# Side-chain swaps in an antibody Fv against a Bacillales DUF1428 protein

## Starting design

The starting design was an antibody Fv modelled against a mostly helical patch of a DUF1428 domain-containing protein from Bacillales. All structures and outcomes here are model predictions, plausible but untested by experiment.

Target: MYLEIYLYPVLEENKEQFLKINREAERIYKEYGAIESKTFTAASIQPEYGCSGMVSAVELHESEILMLEINRYHNKDHHSQVLEKVDNDEQIEKLYNQMTKVIDVSRTVRGEFK

Starting Fv: VH: EVQLVESGGGLIQPGGSLRLSCAASGFTLSNFHMSWVRQAPGKGLEWVSVIKMVGSTKYADSVKGRFTISRDNSKNTLYLQMSSLRAEDTAVYYCARQFFFWFDYWGQGTMVTVSS VL: DIQMTQSPFTLSASVGDRVTITCRASQSTDTTVNWYQQKPGKAPKLLIYAAKRLYSGVPSRFSGSESGTDFTLTISSLQPEDFATYYCQQQYNGRSTFGQGTKVEIK

Predicted structure:
């Protein structure tokens, strides 16, 4: 089990465009062998249950919502094999170029877990 | 602090070969796409080549077959092997770090002069 | 490859002027354009990424915009340190292309 997550600050007005781009990217990731690639809208990110909230880990601006992407692989080697194919895919490049217009990619937060 | 330092430029005759180096510090070179961009005297910027994070490479048509981009991750260093050099290859060669589709850090460049 | 046509090639201006530089992509935009400043004898510096986003440390007098295949860099009130050459750039199929450059000169 190898998990990769992304946290995207997305203007509410851009939510549908973001999801359209990300769903197309998810299909391509799965075509190249990712076990799972799914995107979720944040439901609760404020401090709660005696924990700090995700709002402390991500810079959110006014009218932005937080989106979570979860990608799953068998292991790190599998993750690397899929990324090699994805990084060379022309359709993925077009989708990521579109994404840079929809969100500020410099404020995306990511991590990998095993 | 991110730094990129190019070296290996100089004067070479047409048909000659030269190897440029770019020493990177303040980041892990293999976590970024890395490019060479050149500028002939008095002219604009021209992209030359990229090595992607995953190690695959692309070249401008003007240098394809003559130049080879590579890296040594253990030395955190990018290279450009140039061969069959022509007068048109005379330029300052910059090493540039790529984040998504833009070059966020540049070295100061090294001058290559191809002249008889 | 996408051609990047930059205009004007040379622009004469005074301190305090509003300056506009245009870059046109040869194809309809599924891509975005980035802007760089270069002073004589120096490496380029990133100013604007993704058409309109200001790079860290760049003064707010710089702004970028996009309309169809036209991309614009604007300096709202030109300062002495802004006399430089400006380049647009984009990437398509893993290959980068730069505009020809616009030299902003003191009038």
């Amino acid at each position: 089990m190898y998990l990769e997550i992304y946290l995207y600050p997305v203007l509410e007005e851009n939510k549908e465009q973001f999801l359209k781009i990300n769903r197309e990217a998810e299909r391509i990731y799965k075509e190249y062998g990712a076990i799972e690639s799914k995107t979720f809208t944040a439901a609760s990110i404020q401090p709660e249950y005696g924990c700090s909230g995700m709002v402390s880990a991500v810079e959110l601006h006014e009218s932005e919502i937080l989106m979570l992407e979860i990608n799953r692989y068998h292991n790190k080697d599998h993750h690397s094999q899929v990324l090699e194919k994805v990084d060379n895919d022309e359709q993925i490049e077009k989708l990521y170029n579109q994404m840079t217009k929809v969100i500020d990619v410099s404020r995306t937060v990511r991590g990998e877990f095993k | 602090e991110v730094q990129l330092v190019e070296s290996g430029g100089g004067l070479i005759q047409p048909g000659g070969s030269l190897r440029l180096s770019c020493a990177a510090s303040g980041f892990t070179l293999s976590n970024f796409h890395m490019s060479w961009v050149r500028q002939a005297p008095g002219k604009g910027l021209e992209w030359v080549s990229v090595i992607k994070m995953v190690g695959s490479t692309k070249y401008a048509d003007s240098v394809k077959g003559r130049f080879t981009i590579s890296r040594d991750n253990s030395k955190n260093t990018l290279y450009l092997q140039m061969s069959s050099l022509r007068a048109e290859d005379t330029a300052v060669y910059y090493c540039a770090r790529q984040f998504f589709f833009w070059f966020d850090y540049w070295g100061q460049g090294t001058m290559v002069t191809v002249s008889s | 490859d996408i051609q990047m046509t930059q205009s004007p090639f040379t622009l004469s201006a005074s301190v305090g002027d509003r300056v506009t530089i245009t870059c046109r992509a040869s194809q309809s935009t599924d891509t975005t354009v980035n802007w760089y400043q270069q002073k004589p004898g120096k490496a380029p510096k990133l100013l604007i990424y993704a058409a309109k986003r200001l790079y860290s440390g760049v003064p707010s007098r710089f702004s970028g915009s996009e309309s169809g295949t036209d991309f614009t860099l604007t300096i709202s009130s030109l300062q002495p340190e802004d006399f430089a050459t400006y380049y647009c750039q984009q990437q398509y199929n893993g290959r980068s292309t730069f505009g020809q450059g616009t030299k902003v000169e003191i009038k």

Binder residues are labelled HC (heavy chain) or LC (light chain) and numbered sequentially along each chain. Unlabelled residues belong to the target.

HC CDR-H2 sat over Glu84, Asp87 and Asn88, while aromatic side chains from CDR-H3 covered Tyr96, Thr100 and Val105. The LC loops made hydrogen bonds from Glu93 to Ile103, and the framework reached Lys101, Asp104 and Ser106. Each variant was compared with its parent, the best design up to that point.

## HC H33S and F101K, LC A50D and R53H

HC His33 grazed Asp87, and HC Phe101 lay across Glu93, Tyr96, Asn97 and Thr100. LC Ala50 touched Thr100, while LC Arg53 met Asp104 and hydrogen-bonded to the backbone of Thr100 and Ile103. The variant ranked lower. HC Lys101 gained a salt bridge to Glu93 and a hydrogen bond to Asn97, but these apparently did not offset losing nonpolar cover on Tyr96, the LC Arg53 backbone bonds and the bonds to Asn88.

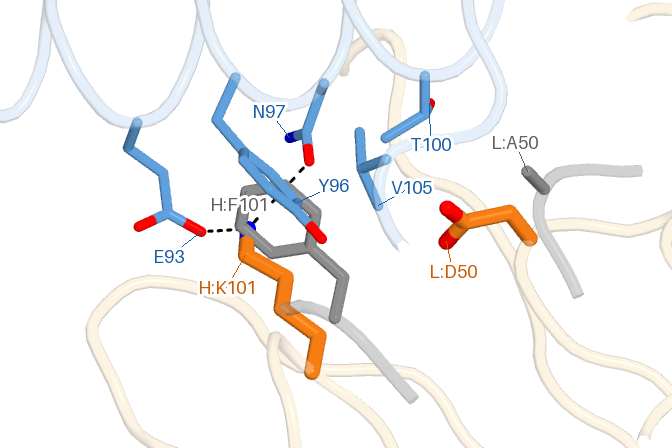
HC F101K and LC A50D near Glu93, Tyr96, Asn97 and Thr100, with old side chains gray, new ones orange and target residues blue. These views use one predicted model apiece and draw its polar contacts as dashes; some don't hold up in repeat predictions, and the text doesn't count them.

## HC K52M, M53V and F101L

HC Lys52 hydrogen-bonded to Asn88 and the Asp87 backbone, HC Met53 brushed Asp87, and HC Phe101 spanned Glu93 to Thr100. Together the swaps were predicted to be harmless, with no real gain, and the parent stayed. HC Met52 and Val53 made little contact. HC Leu101 kept Tyr96 and Asn97, and HC Phe100 spread onto Tyr96 and Thr100, possibly compensating for the lost ring.

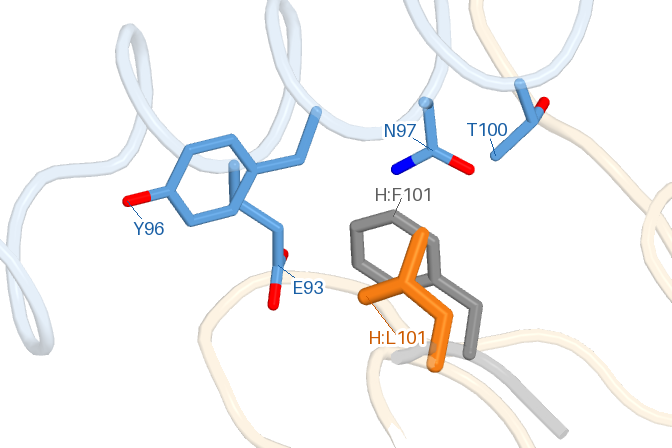
HC F101L beside Glu93, Tyr96, Asn97 and Thr100.

## LC R53K, Y92F and G94V

LC Arg53 bonded to the target backbone and rested on Asp104. In CDR-L3, LC Tyr92 skimmed Glu93, and the LC Gly94 backbone bonded to it. This variant was a poorer predicted binder. The hydrogen bonds survived, and the main loss was the contact with Asp104. A branched valine may also strain a turn suited to glycine.

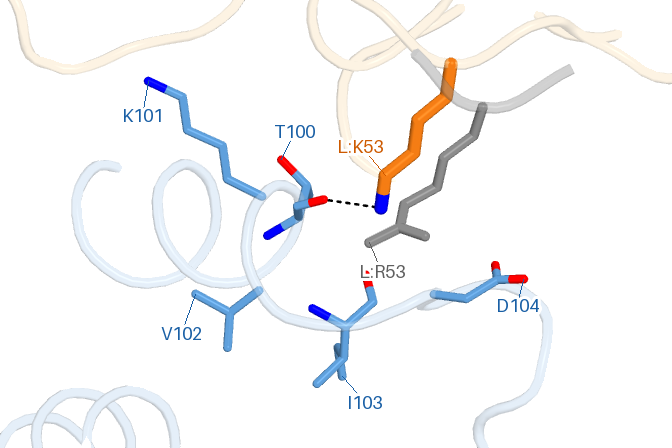
LC R53K near Thr100, Ile103 and Asp104.

## HC V54R and F100S, LC Y49L

HC Val54 touched Glu84 and Asp87, HC Phe100 touched Val105, and LC Tyr49 hydrogen-bonded to Asp104 and Ser106. The ranking was essentially unchanged, so the parent was kept. HC Ser100 and LC Leu49 largely left the target, but HC Arg54 reached Leu83 and formed a salt bridge with Asp87, which may have balanced those losses.

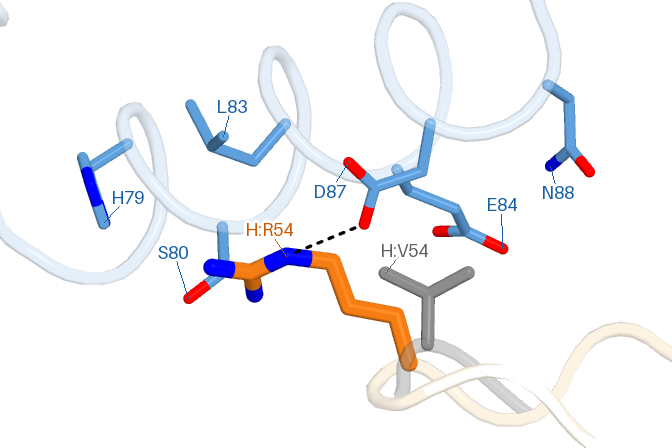
HC V54R near Leu83, Glu84 and Asp87.

## HC W102N, LC Y92I, N93D and G94D

HC Trp102 covered Thr100 and Val105, and LC Tyr92 lay at the edge of Glu93. LC Asn93 touched Glu90, and both it and LC Gly94 bonded to Glu93 through their backbones. The variant was predicted to bind far worse and could not be placed reliably. Two new carboxylates near Glu90 and Glu93 probably met repulsion, and removing the tryptophan may have added to the cost.

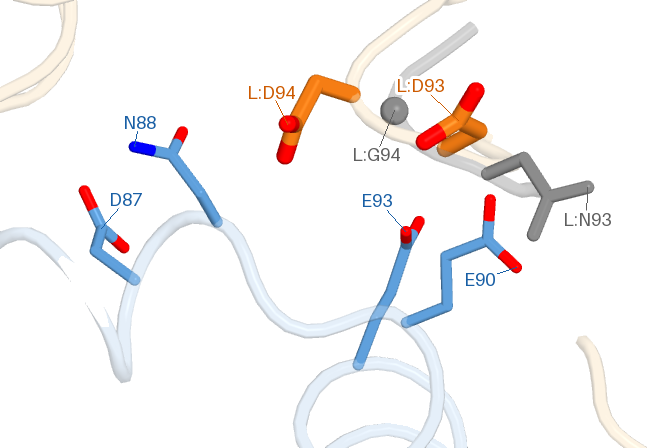
LC N93D and G94D near Glu90 and Glu93.

## HC F101L, LC K52R and R53F

HC Phe101 stretched from Glu93 to Thr100. In CDR-L2, LC Lys52 had no stable contact, while LC Arg53 held the backbone of Thr100 and Ile103. The variant ranked higher and became the parent. LC Arg52 now bonded to the backbone of Thr100 and Lys101, and LC Phe53 lay against Asp104. HC Leu101 again let HC Phe100 reach Tyr96 and Thr100. Since HC F101L had appeared in a neutral variant, the LC pair may have supplied the gain, though no swap was isolated.

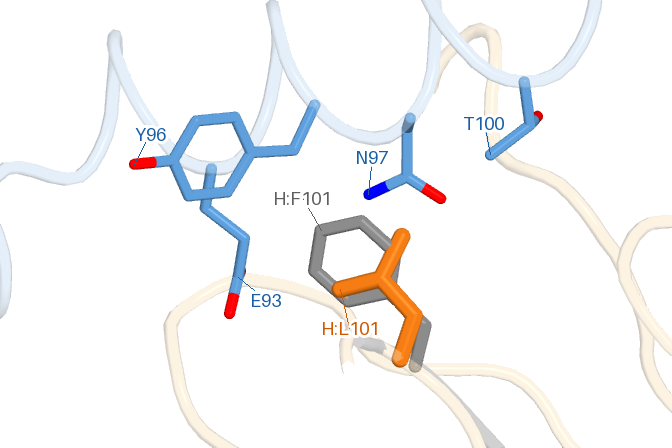
HC F101L among Glu93, Tyr96, Asn97 and Thr100.

## HC V54F and F100P, LC Y49H

HC Val54 sat on Glu84 and Asp87, HC Phe100 now covered Tyr96, Thr100 and Val105, and LC Tyr49 bonded to Asp104 and Ser106. The combination was predicted to be harmful. HC Phe54 extended to Ser80 and Leu83, but HC Pro100 kept only Tyr96, LC His49 lost the hydrogen bonds, and LC Arg52 released Thr100. Extra contact at the rim apparently could not replace central contact.

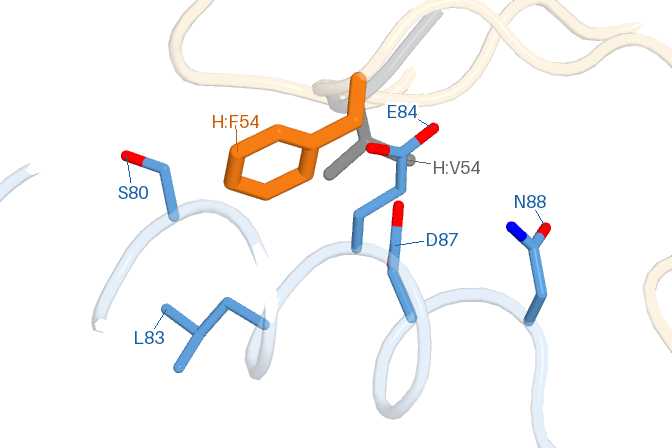
HC V54F near Ser80, Leu83, Glu84 and Asp87.

## HC F100K, LC T31S and F53H

HC Phe100 occupied the Tyr96, Thr100 and Val105 patch. LC Thr31 touched Asn97 and made a backbone bond to Lys101, and LC Phe53 rested on Asp104. This variant ranked far lower, with no dependable binding geometry. All three swaps increased polarity, and a charged lysine on that largely nonpolar patch was a plausible cause.

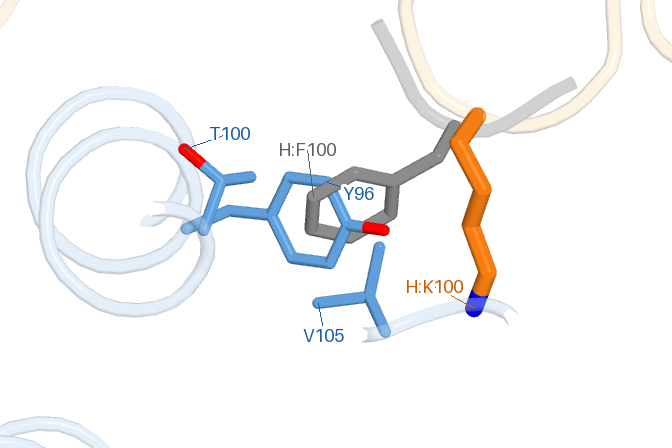
HC F100K beside Tyr96, Thr100 and Val105.

## HC V54N and F100I, LC G94K

HC Val54 contacted Glu84 and Asp87, HC Phe100 filled the Tyr96 patch, and the LC Gly94 backbone bonded to Glu93. The result was a much poorer predicted binder whose position was uncertain. Isoleucine may lack the reach of the flat ring, and lysine may have disturbed the glycine turn despite its favorable charge.

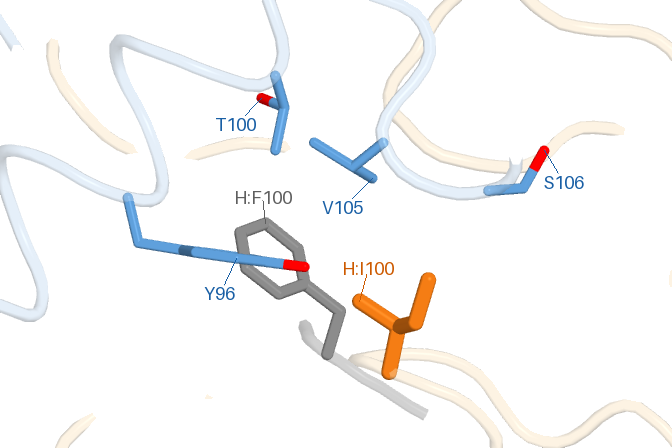
HC F100I near Tyr96, Thr100 and Val105.

## HC L29I and K52M, LC F53R

HC Leu29 had no lasting target contact, HC Lys52 bonded to the Asp87 backbone, and LC Phe53 lay on Asp104. The swaps were predicted to be strongly harmful. LC Arg53 touched Asp104 without recovering its original backbone bonds. HC Met52 leaned on Asp87, which lost its hydrogen bonds to both HC Lys52 and HC His33. These changes only partly explained so large a drop.

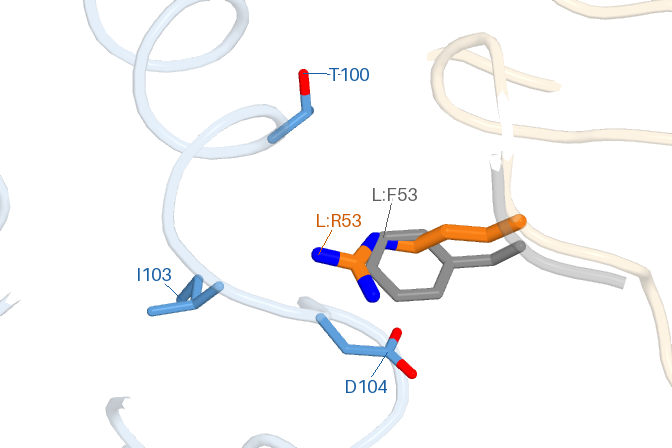
LC F53R near Thr100, Ile103 and Asp104.

## HC F100V, LC Y49N, A50M and R52D

HC Phe100 and LC Ala50 both met Thr100, LC Tyr49 held Asp104 and Ser106, and LC Arg52 bonded to the backbone of Thr100 and Lys101. The variant ranked much lower and had no reliable docked structure. Aspartate cannot donate the arginine's hydrogen bonds, methionine may have crowded Thr100, and the other two swaps removed aromatic surface.

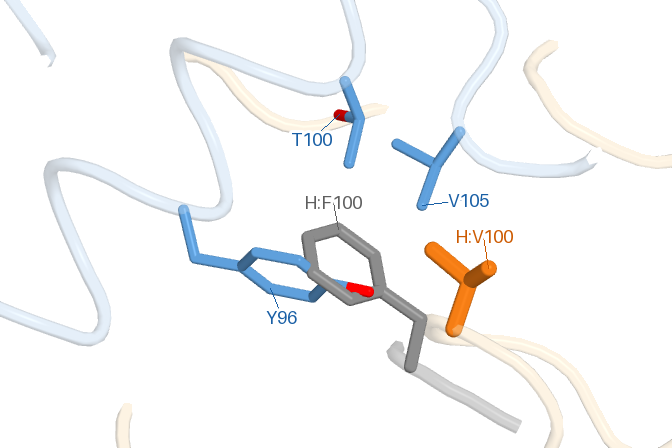
HC F100V beside Tyr96, Thr100 and Val105.

## HC K52R, F100Y and L101F, LC F53I

HC Lys52 bonded to Asp87, HC Phe100 and Leu101 shared Tyr96, and LC Phe53 contacted Asp104. Predicted binding was far worse. Yet HC Arg52 added a salt bridge to Asp87 and a bond to Asn88, HC Phe101 regained its broad footprint, and LC Ile53 still met Asp104. HC Tyr100 kept only Val105, perhaps displaced by the neighboring ring, but the contacts did not account for the size of the loss.

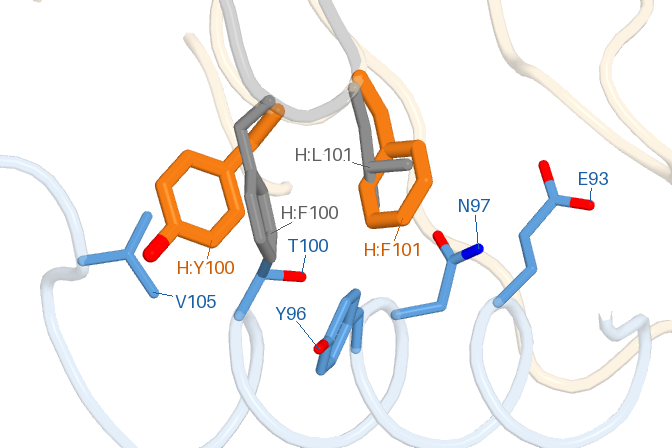
HC L101F and F100Y near Tyr96, Asn97, Thr100 and Val105.

## LC A50T, F53R and Q91N

LC Ala50 touched Thr100, LC Phe53 touched Asp104, and LC Gln91 bonded to Glu93 and, through its backbone, to Asn97. The variant fell far below the parent in rank. LC Thr50 and Arg53 kept those partners, but LC Asn91, one methylene shorter, lost its bonds. HC Phe100 and Leu101 also left Tyr96, suggesting that the disturbance spread to CDR-H3.

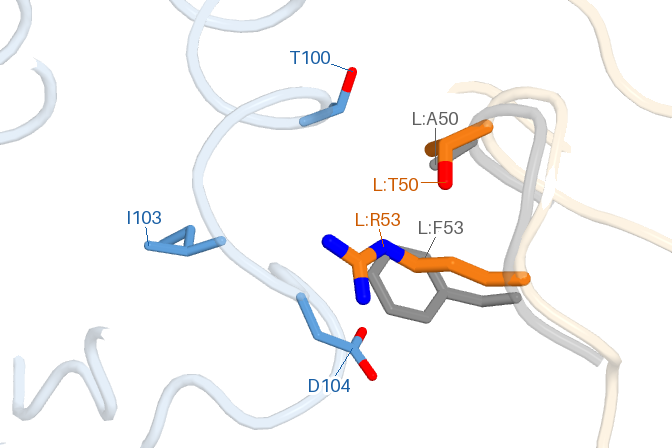
LC F53R and A50T near Thr100, Ile103 and Asp104.

## HC K52V, LC T31S and Y49F

HC Lys52 bonded to the Asp87 backbone, LC Thr31 engaged Asn97 and Lys101, and LC Tyr49 bonded to Asp104 and Ser106. This was a far poorer predicted binder. HC Val52 and LC Ser31 only brushed their partners, and LC Phe49, lacking the hydroxyl, merely rested on Ser106. Losing hydrogen bonds at separate sites, with little in return, was the likely cause.

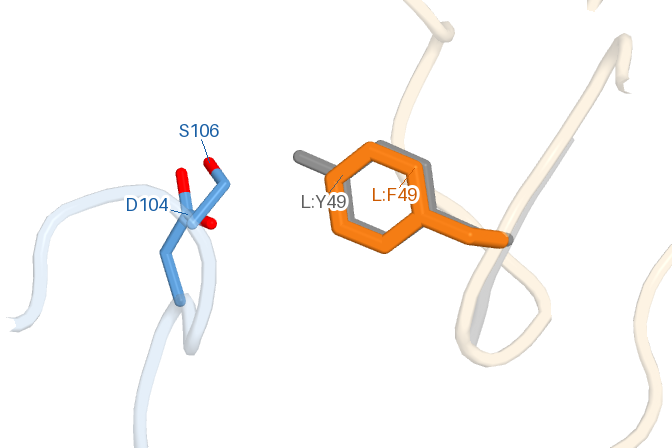
LC Y49F beside Asp104 and Ser106.

## HC H33W, K52M and V54A, LC Y92H

In this parent, HC His33 and Lys52 both hydrogen-bonded to Asp87, HC Val54 touched Glu84 and Asp87, and LC Tyr92 grazed Glu93. The set was predicted to be helpful and was carried forward. HC Trp33 and Met52 both pressed against Asp87, HC Ala54 kept Glu84, and LC His92 stayed peripheral. HC K52M had also appeared in neutral and much poorer variants, so any benefit probably depended on context, such as the larger ring beside it.

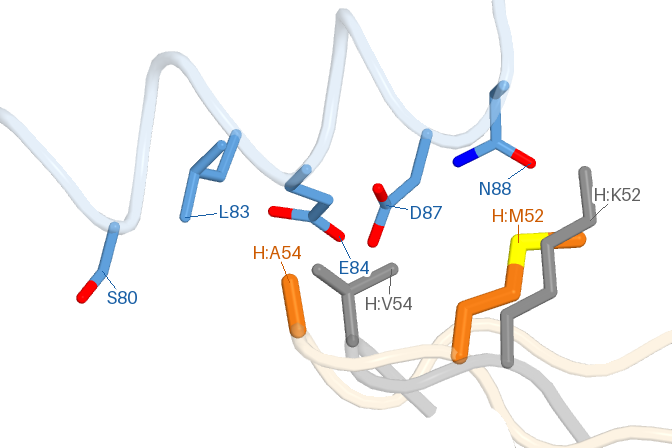
HC V54A and K52M near Glu84, Asp87 and Asn88.

## Final design

The best design carried HC H33W, K52M, V54A and F101L with LC K52R, R53F and Y92H. It ranked far above the start, and its interface was modelled with confidence.

Final Fv: VH: EVQLVESGGGLIQPGGSLRLSCAASGFTLSNFWMSWVRQAPGKGLEWVSVIMMAGSTKYADSVKGRFTISRDNSKNTLYLQMSSLRAEDTAVYYCARQFFLWFDYWGQGTMVTVSS VL: DIQMTQSPFTLSASVGDRVTITCRASQSTDTTVNWYQQKPGKAPKLLIYAARFLYSGVPSRFSGSESGTDFTLTISSLQPEDFATYYCQQQHNGRSTFGQGTKVEIK

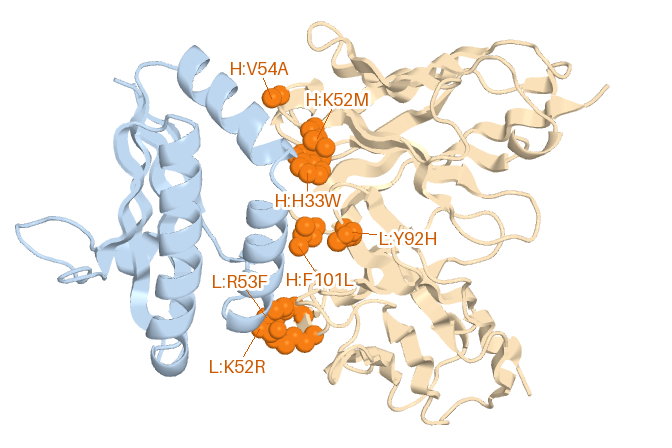
The final complex, with the target pale blue, the binder pale orange and side chains that differ from the start as orange spheres.

## What the target wants from a binder

Because swaps came in groups, these preferences are inferences. The predictions favored nonpolar cover of Tyr96, Thr100 and Val105 by HC Phe100, with the smaller HC Leu101 alongside. Once that leucine was in place, every variant replacing HC Phe100 ranked lower, although serine had been tolerated in the starting design.

From Thr100 to Ser106, they favored LC Arg52 as a donor to the target backbone, LC Phe53 against Asp104, and LC Tyr49 bonding to Asp104 and Ser106, though leucine there had passed in one neutral variant. LC Glu66 paired with Lys101, and LC Thr31, Gln91 and Asn93 supplied further hydrogen bonds. Around Asp87 and Glu84, the preferred set was HC Trp33 and Met52 with a small HC Ala54.

The predictions argued against enlarging LC Ala50 or Gly94, shortening LC Thr31 or Gln91, placing acids near Glu90 and Glu93, and putting lysine at HC 100 or 101. No variant that added a salt bridge to this acidic surface ranked above its parent.